# Binding an antibody to a charged helical surface

A helix lined with glutamate, aspartate and lysine poses a chemical problem for a binder. These side chains are well solvated, and covering them costs energy that new interactions must repay. Here the helix belongs to a prophage protein from Lactococcus, and the binder is an antibody Fv. All structures and effects on binding described here come from prediction, not from experiment.

Target: MALKIEQNITITGTSTINGENAVSYYATVPTSGGNSYFNMNVTNQALYDANRKEMRKDESEFRAKVYEVEDEIASAE

Starting antibody: VH: EVQLVESGAEVVKPGASVKMSCKASGYTFTSHRMHWIKQTPGQGLEWIGAINPGKDKTSYTQKFKVKATLTSDKSSSTAYMQLSSLTSEDSAVYFCARGGEKYYTGLEYWGQGTSVTVSS VL: DIVMTQSPASLTVSLGQRATISCRASKSVERNGVPFLHWYQQRPGQPPKLLIYLAAYLASGVPARFNGSGSGTDFTLNIHPVEEEDAATYYCQHKHGLLLTFGSGTKLEIK

Numbering is sequential along each chain, without an antibody numbering scheme. The site runs from target R56 to A76, with acidic E61, E68, E70, D71 and E72 around a less polar patch at A64 and Y67. Each trial edits the parent sequence, meaning the best design so far.

## The heavy-chain loops along the helix

Trial 1 combines heavy-chain Y104->W with light-chain Y57->R and G97->N, and ranks far worse. In the parent sequence, Y104 lies against target E61, A64 and K65, and Y57 against target K57 and S60. The model cannot place the variant reliably, so its contacts offer no explanation.

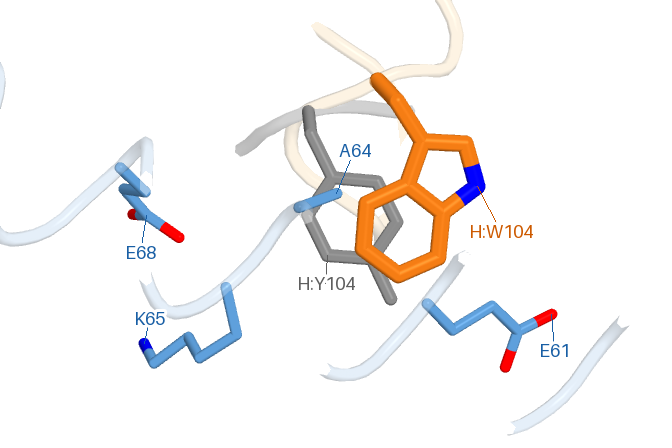
Heavy-chain Y104->W near target E61, A64, K65 and E68, with the old side chain gray, the new one orange and target residues blue. Each close-up shows one of several predicted models, with close polar atoms joined by dashes; the discussion ignores those that don't recur across predictions.

Trial 2, heavy-chain Y103->H in CDR-H3, ranks better and becomes the parent sequence. Histidine still rests on target E68, although the backbone hydrogen bond there disappears and light-chain N32 stops packing against target Y67. Lost contacts do not explain a gain; perhaps a smaller residue fits this loop more easily.

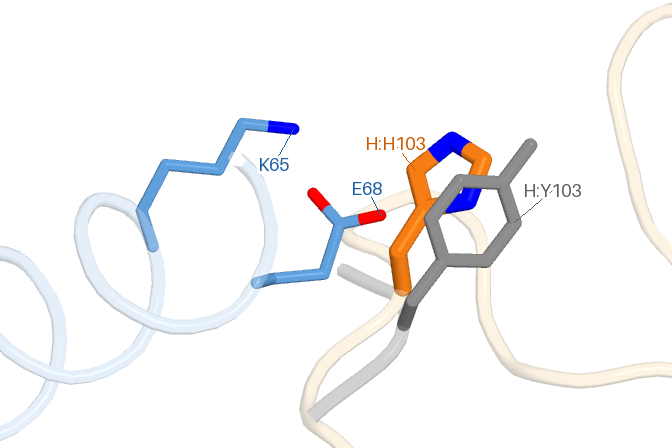
Heavy-chain Y103->H beside target K65 and E68.

In trial 3, heavy-chain R33->Y comes out behind in the prediction. This CDR-H1 arginine forms a salt bridge with target E72 and a hydrogen bond to S75. Tyrosine hydrogen-bonds to E72 and leans on it, but lacks the charge and the S75 contact. A new salt bridge from heavy-chain K55 to E72 apparently does not compensate.

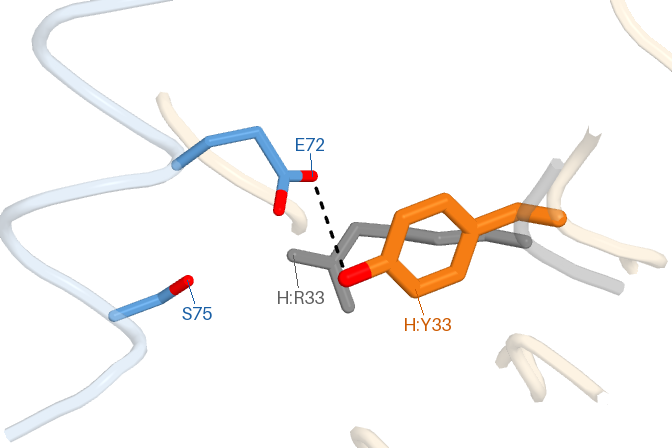
Heavy-chain R33->Y with target E72 and S75.

Trial 4 joins heavy-chain R33->K to light-chain K95->Y and G97->H, and the predicted effect is negative. Lysine keeps the bridge to target E72 but misses S75, while both new CDR-L3 rings hydrogen-bond to target D71. Heavy-chain Y104 also leaves target E61 and A64. Both replacements of R33 so far suggest that its broad guanidinium group usefully spans E72 and S75, though this trial cannot isolate that effect.

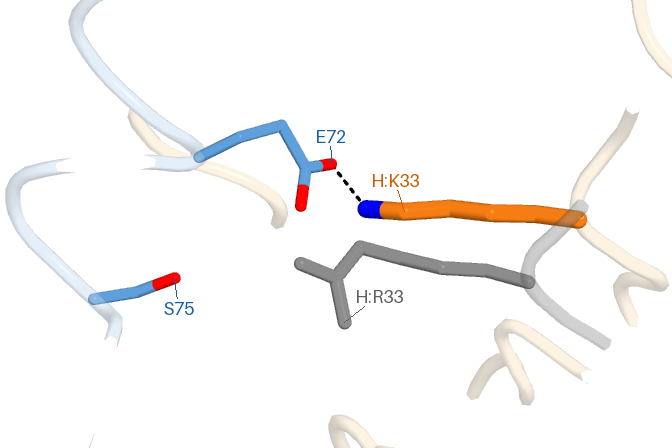
Heavy-chain R33->K with target E72 and S75.

With heavy-chain H103->K and Y104->W plus light-chain Y57->G, trial 5 is strongly disfavored by the calculation. K103 touches target E68 without forming a salt bridge. W104 retains target A64 and K65 but loses E61, and G57 gives up target K57 and S60. Light-chain L54 also leaves target A64, so this end of the interface seems to loosen.

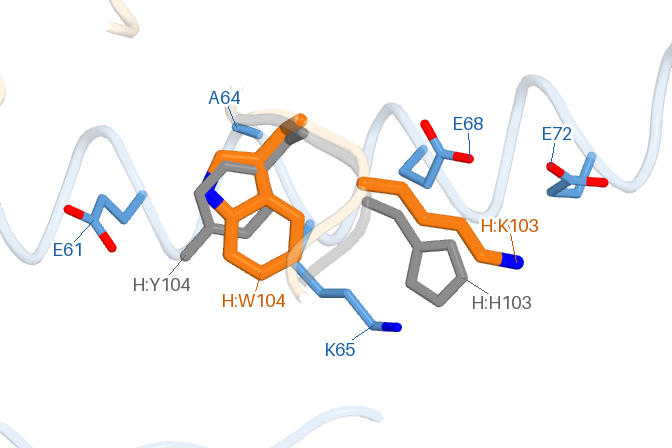
Heavy-chain Y104->W and H103->K near target E61, A64, K65, E68 and E72.

## The contacts around target Y67 and E61

Trial 6 makes heavy-chain N52->I with light-chain R31->S and Y53->F, and is much less likely to bind, by the model. R31, in CDR-L1, lies along target Y67 and pairs with E70 and D71; serine only grazes Y67. Phenylalanine at framework position 53 lacks the hydroxyl that bonded to target E61. N52 had little contact to lose, so leaving these carboxylates without their partners is the likelier cause.

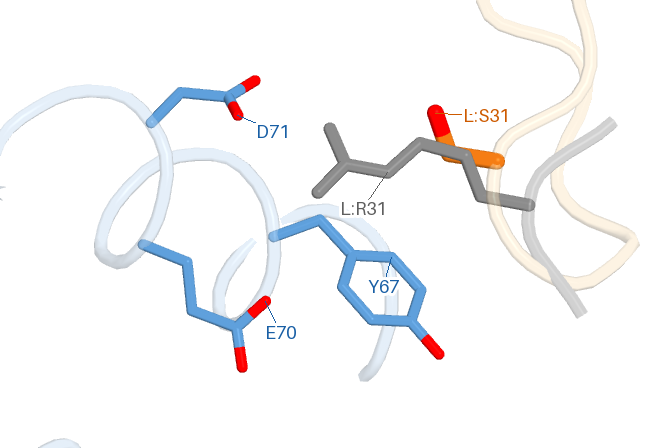
Light-chain R31->S facing target Y67, E70 and D71.

Heavy-chain R33->N and Y104->F with light-chain R31->F, in trial 7, rank far worse. No dependable bound structure emerges. The edits remove the arginines serving target E70, D71 and E72, and the hydroxyl with which Y104 bonds to target E61 in the parent sequence. Lost charge pairing is a plausible, unproven cause.

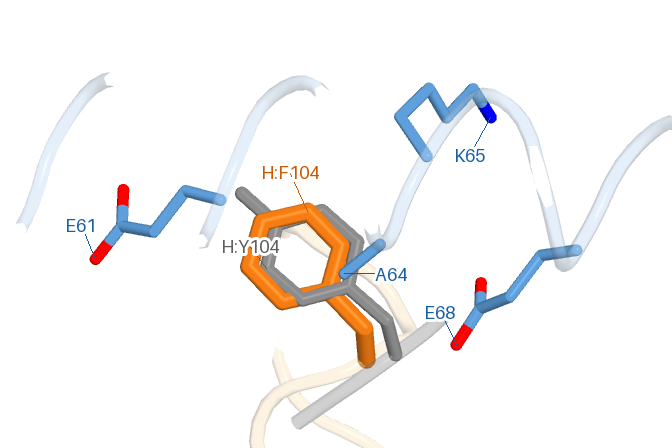
Heavy-chain Y104->F near target E61, A64, K65 and E68.

Trial 8 edits light-chain N32->Y, Y53->H and K95->H, and falls far behind in the prediction. H53 preserves the hydrogen bond to target E61, Y32 trades a hydrogen bond to target Y67 for packing, and H95 loses a faint contact with target E68. Heavy-chain Y104 withdraws from target E61, and light-chain Y57 from target S60. Keeping one local bond evidently does not guarantee the surrounding fit.

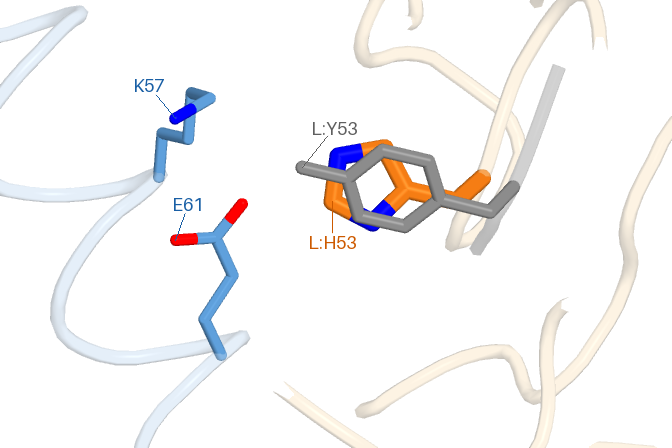
Light-chain Y53->H beside target K57 and E61.

For trial 9, heavy-chain Y104->H with light-chain Y57->P and G97->E, the predicted effect is strongly negative. H104 retains only target K65, P57 only target K57, and heavy-chain K102 loses its salt bridge to target E61. E97 also sets a carboxylate against target D71, which may be repulsive.

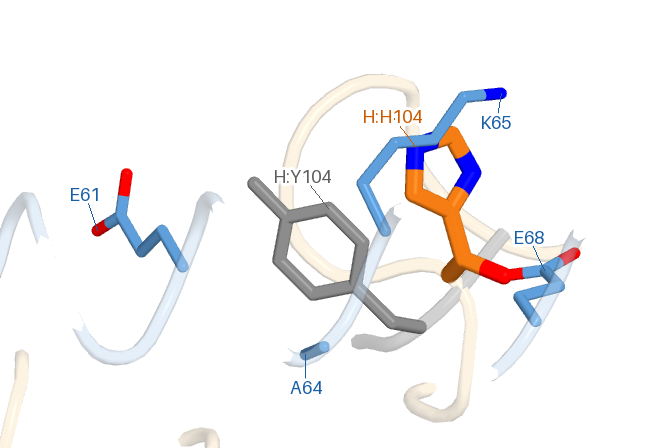
Heavy-chain Y104->H near target E61, A64, K65 and E68.

## The CDR-H3 and CDR-L1 loops

Trial 10 brings together heavy-chain H103->G and light-chain V29->A and N32->G; it is favored by the calculation, and all three edits carry forward. G103 hardly reaches target E68, G32 surrenders the hydrogen bond to target Y67, and position 29 stays off the target. Meanwhile, heavy-chain K102 gains a backbone hydrogen bond to target K65, and light-chain K95 a salt bridge to target D71. Smaller residues may let their neighbors settle better, but no single edit can take the credit.

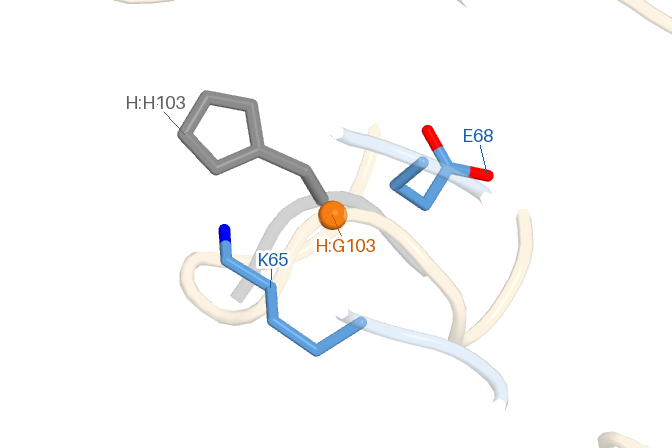
Heavy-chain H103->G beside target K65 and E68.

Light-chain R31->Q, F36->Y and Y53->S make trial 11 much less likely to bind, by the model. Its placement is too uncertain to yield contacts. Chemically, glutamine cannot replace the charge facing target E70 and D71, tyrosine adds a hydroxyl where F36 meets target A64 and Y67, and serine is probably too short for target E61.

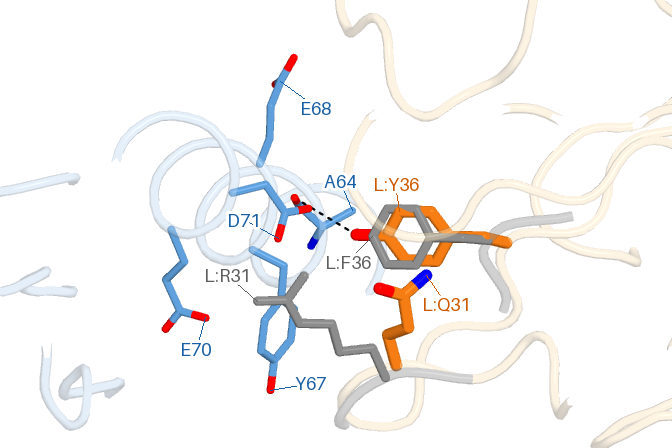
Light-chain F36->Y and R31->Q near target A64, Y67, E68, E70 and D71.

Trial 12, heavy-chain Y104->G alone, ranks about the same, and the parent sequence stays. The ring's contacts with target E61, A64 and K65 give way to a backbone hydrogen bond to target E68. Heavy-chain K102 loses its bonds to target E61 and K65, while heavy-chain N52 gains one to target E72. The interface appears able to rearrange without the ring, so the earlier losses cannot simply be blamed on removing Y104.

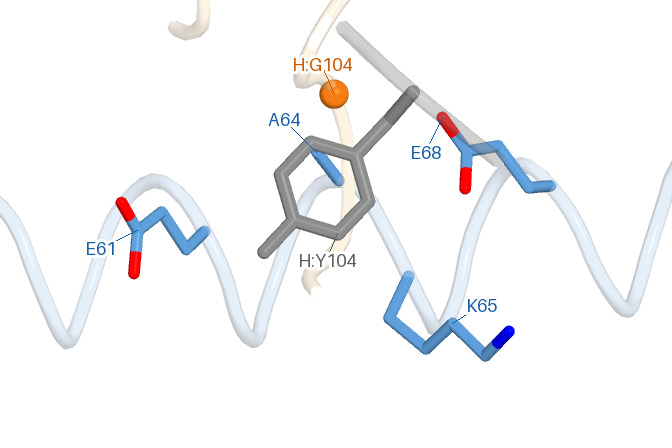
Heavy-chain Y104->G near target E61, A64, K65 and E68.

## The helix end at target S75 and the neighboring loops

Trial 13 combines heavy-chain K57->Q with light-chain A55->G and H96->E, and comes out ahead in the prediction, becoming the parent sequence. The CDR-H2 lysine only brushed target S75 and E77. Glutamine, whose amide can both donate and accept hydrogen bonds, nestles against S75 and bonds to its backbone and side chain. It is the likeliest contributor, although the light-chain edits, which make no lasting contact, could act indirectly.

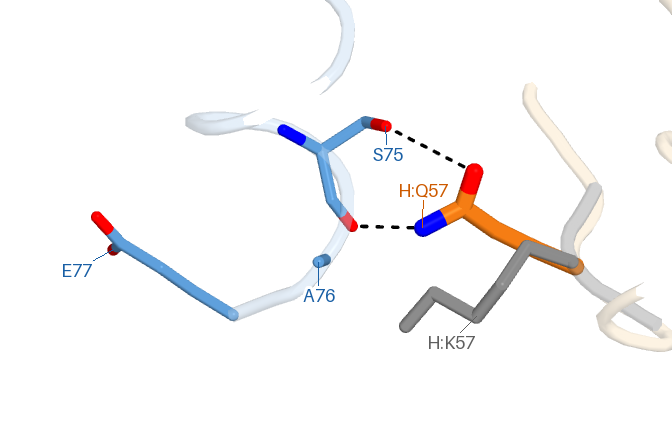
Heavy-chain K57->Q beside target S75, A76 and E77.

In trial 14, heavy-chain Q57->E with light-chain F36->L and Y53->S ranks worse. Glutamate keeps a hydrogen bond to target S75 but loses the backbone bond and brings negative charge near target E72. L36 leaves target A64 and scarcely meets Y67, while S53 and heavy-chain Y104 both lose target E61. Repulsion and thinner packing may each contribute.

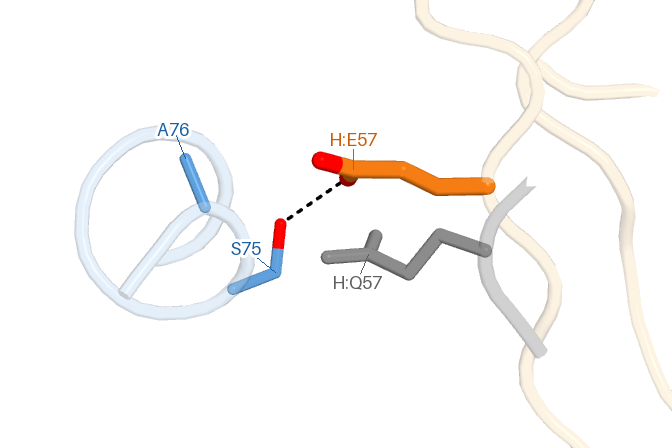
Heavy-chain Q57->E beside target S75 and A76.

Trial 15, heavy-chain Y104->T with light-chain G32->M and G97->K, is heavily disfavored by the calculation. T104 contacts target A64 and E68, abandoning E61 and K65. M32 meets target Y67, K97 touches target D71 without a salt bridge, and light-chain L98 leaves target S75. Filling both glycine positions may crowd the loops, but the cause is unresolved.

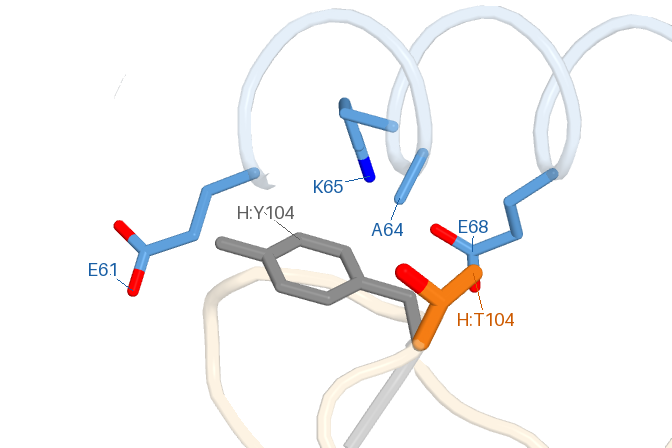
Heavy-chain Y104->T near target E61, A64, K65 and E68.

## The whole interface

The best design comes from trial 13 and ranks far better than the start, with a confidently predicted interface. It carries heavy-chain K57->Q and Y103->G, and light-chain V29->A, N32->G, A55->G and H96->E.

Final antibody: VH: EVQLVESGAEVVKPGASVKMSCKASGYTFTSHRMHWIKQTPGQGLEWIGAINPGKDQTSYTQKFKVKATLTSDKSSSTAYMQLSSLTSEDSAVYFCARGGEKGYTGLEYWGQGTSVTVSS VL: DIVMTQSPASLTVSLGQRATISCRASKSAERGGVPFLHWYQQRPGQPPKLLIYLGAYLASGVPARFNGSGSGTDFTLNIHPVEEEDAATYYCQHKEGLLLTFGSGTKLEIK

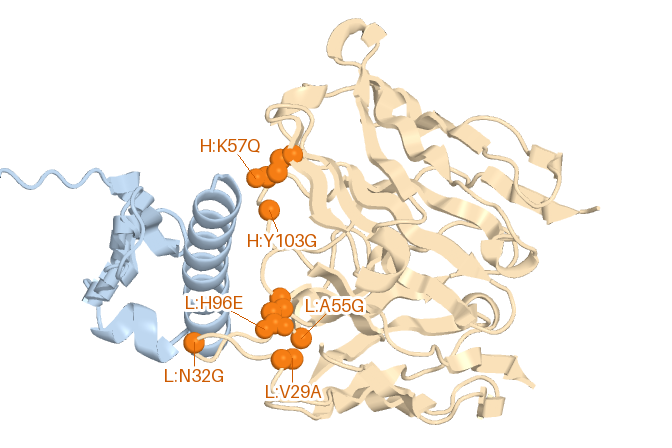
The final complex, with the target pale blue, the binder pale orange and side chains that differ from the start as orange spheres.

The predictions favor positive partners for the target's carboxylates: heavy-chain R33 for E72, light-chain R31 for E70 and D71, heavy-chain K102 for E61, and light-chain K95, which pairs with E68 in the final model. They also favor a neutral amide at heavy-chain 57 for target S75.

The favored designs keep light-chain Y53 bonded to target E61, light-chain F36 against target A64 and Y67, and light-chain Y57 against target K57 and S60, although these were only ever edited in combination. Heavy-chain Y104 covers the middle of the site, yet glycine does about as well there. Small residues appear to suit heavy-chain 103 and light-chain 32.

By the model, a designer should avoid replacing the two arginines, placing acidic side chains beside target D71 or E72, and adding bulk at light-chain 97 merely to gain contact.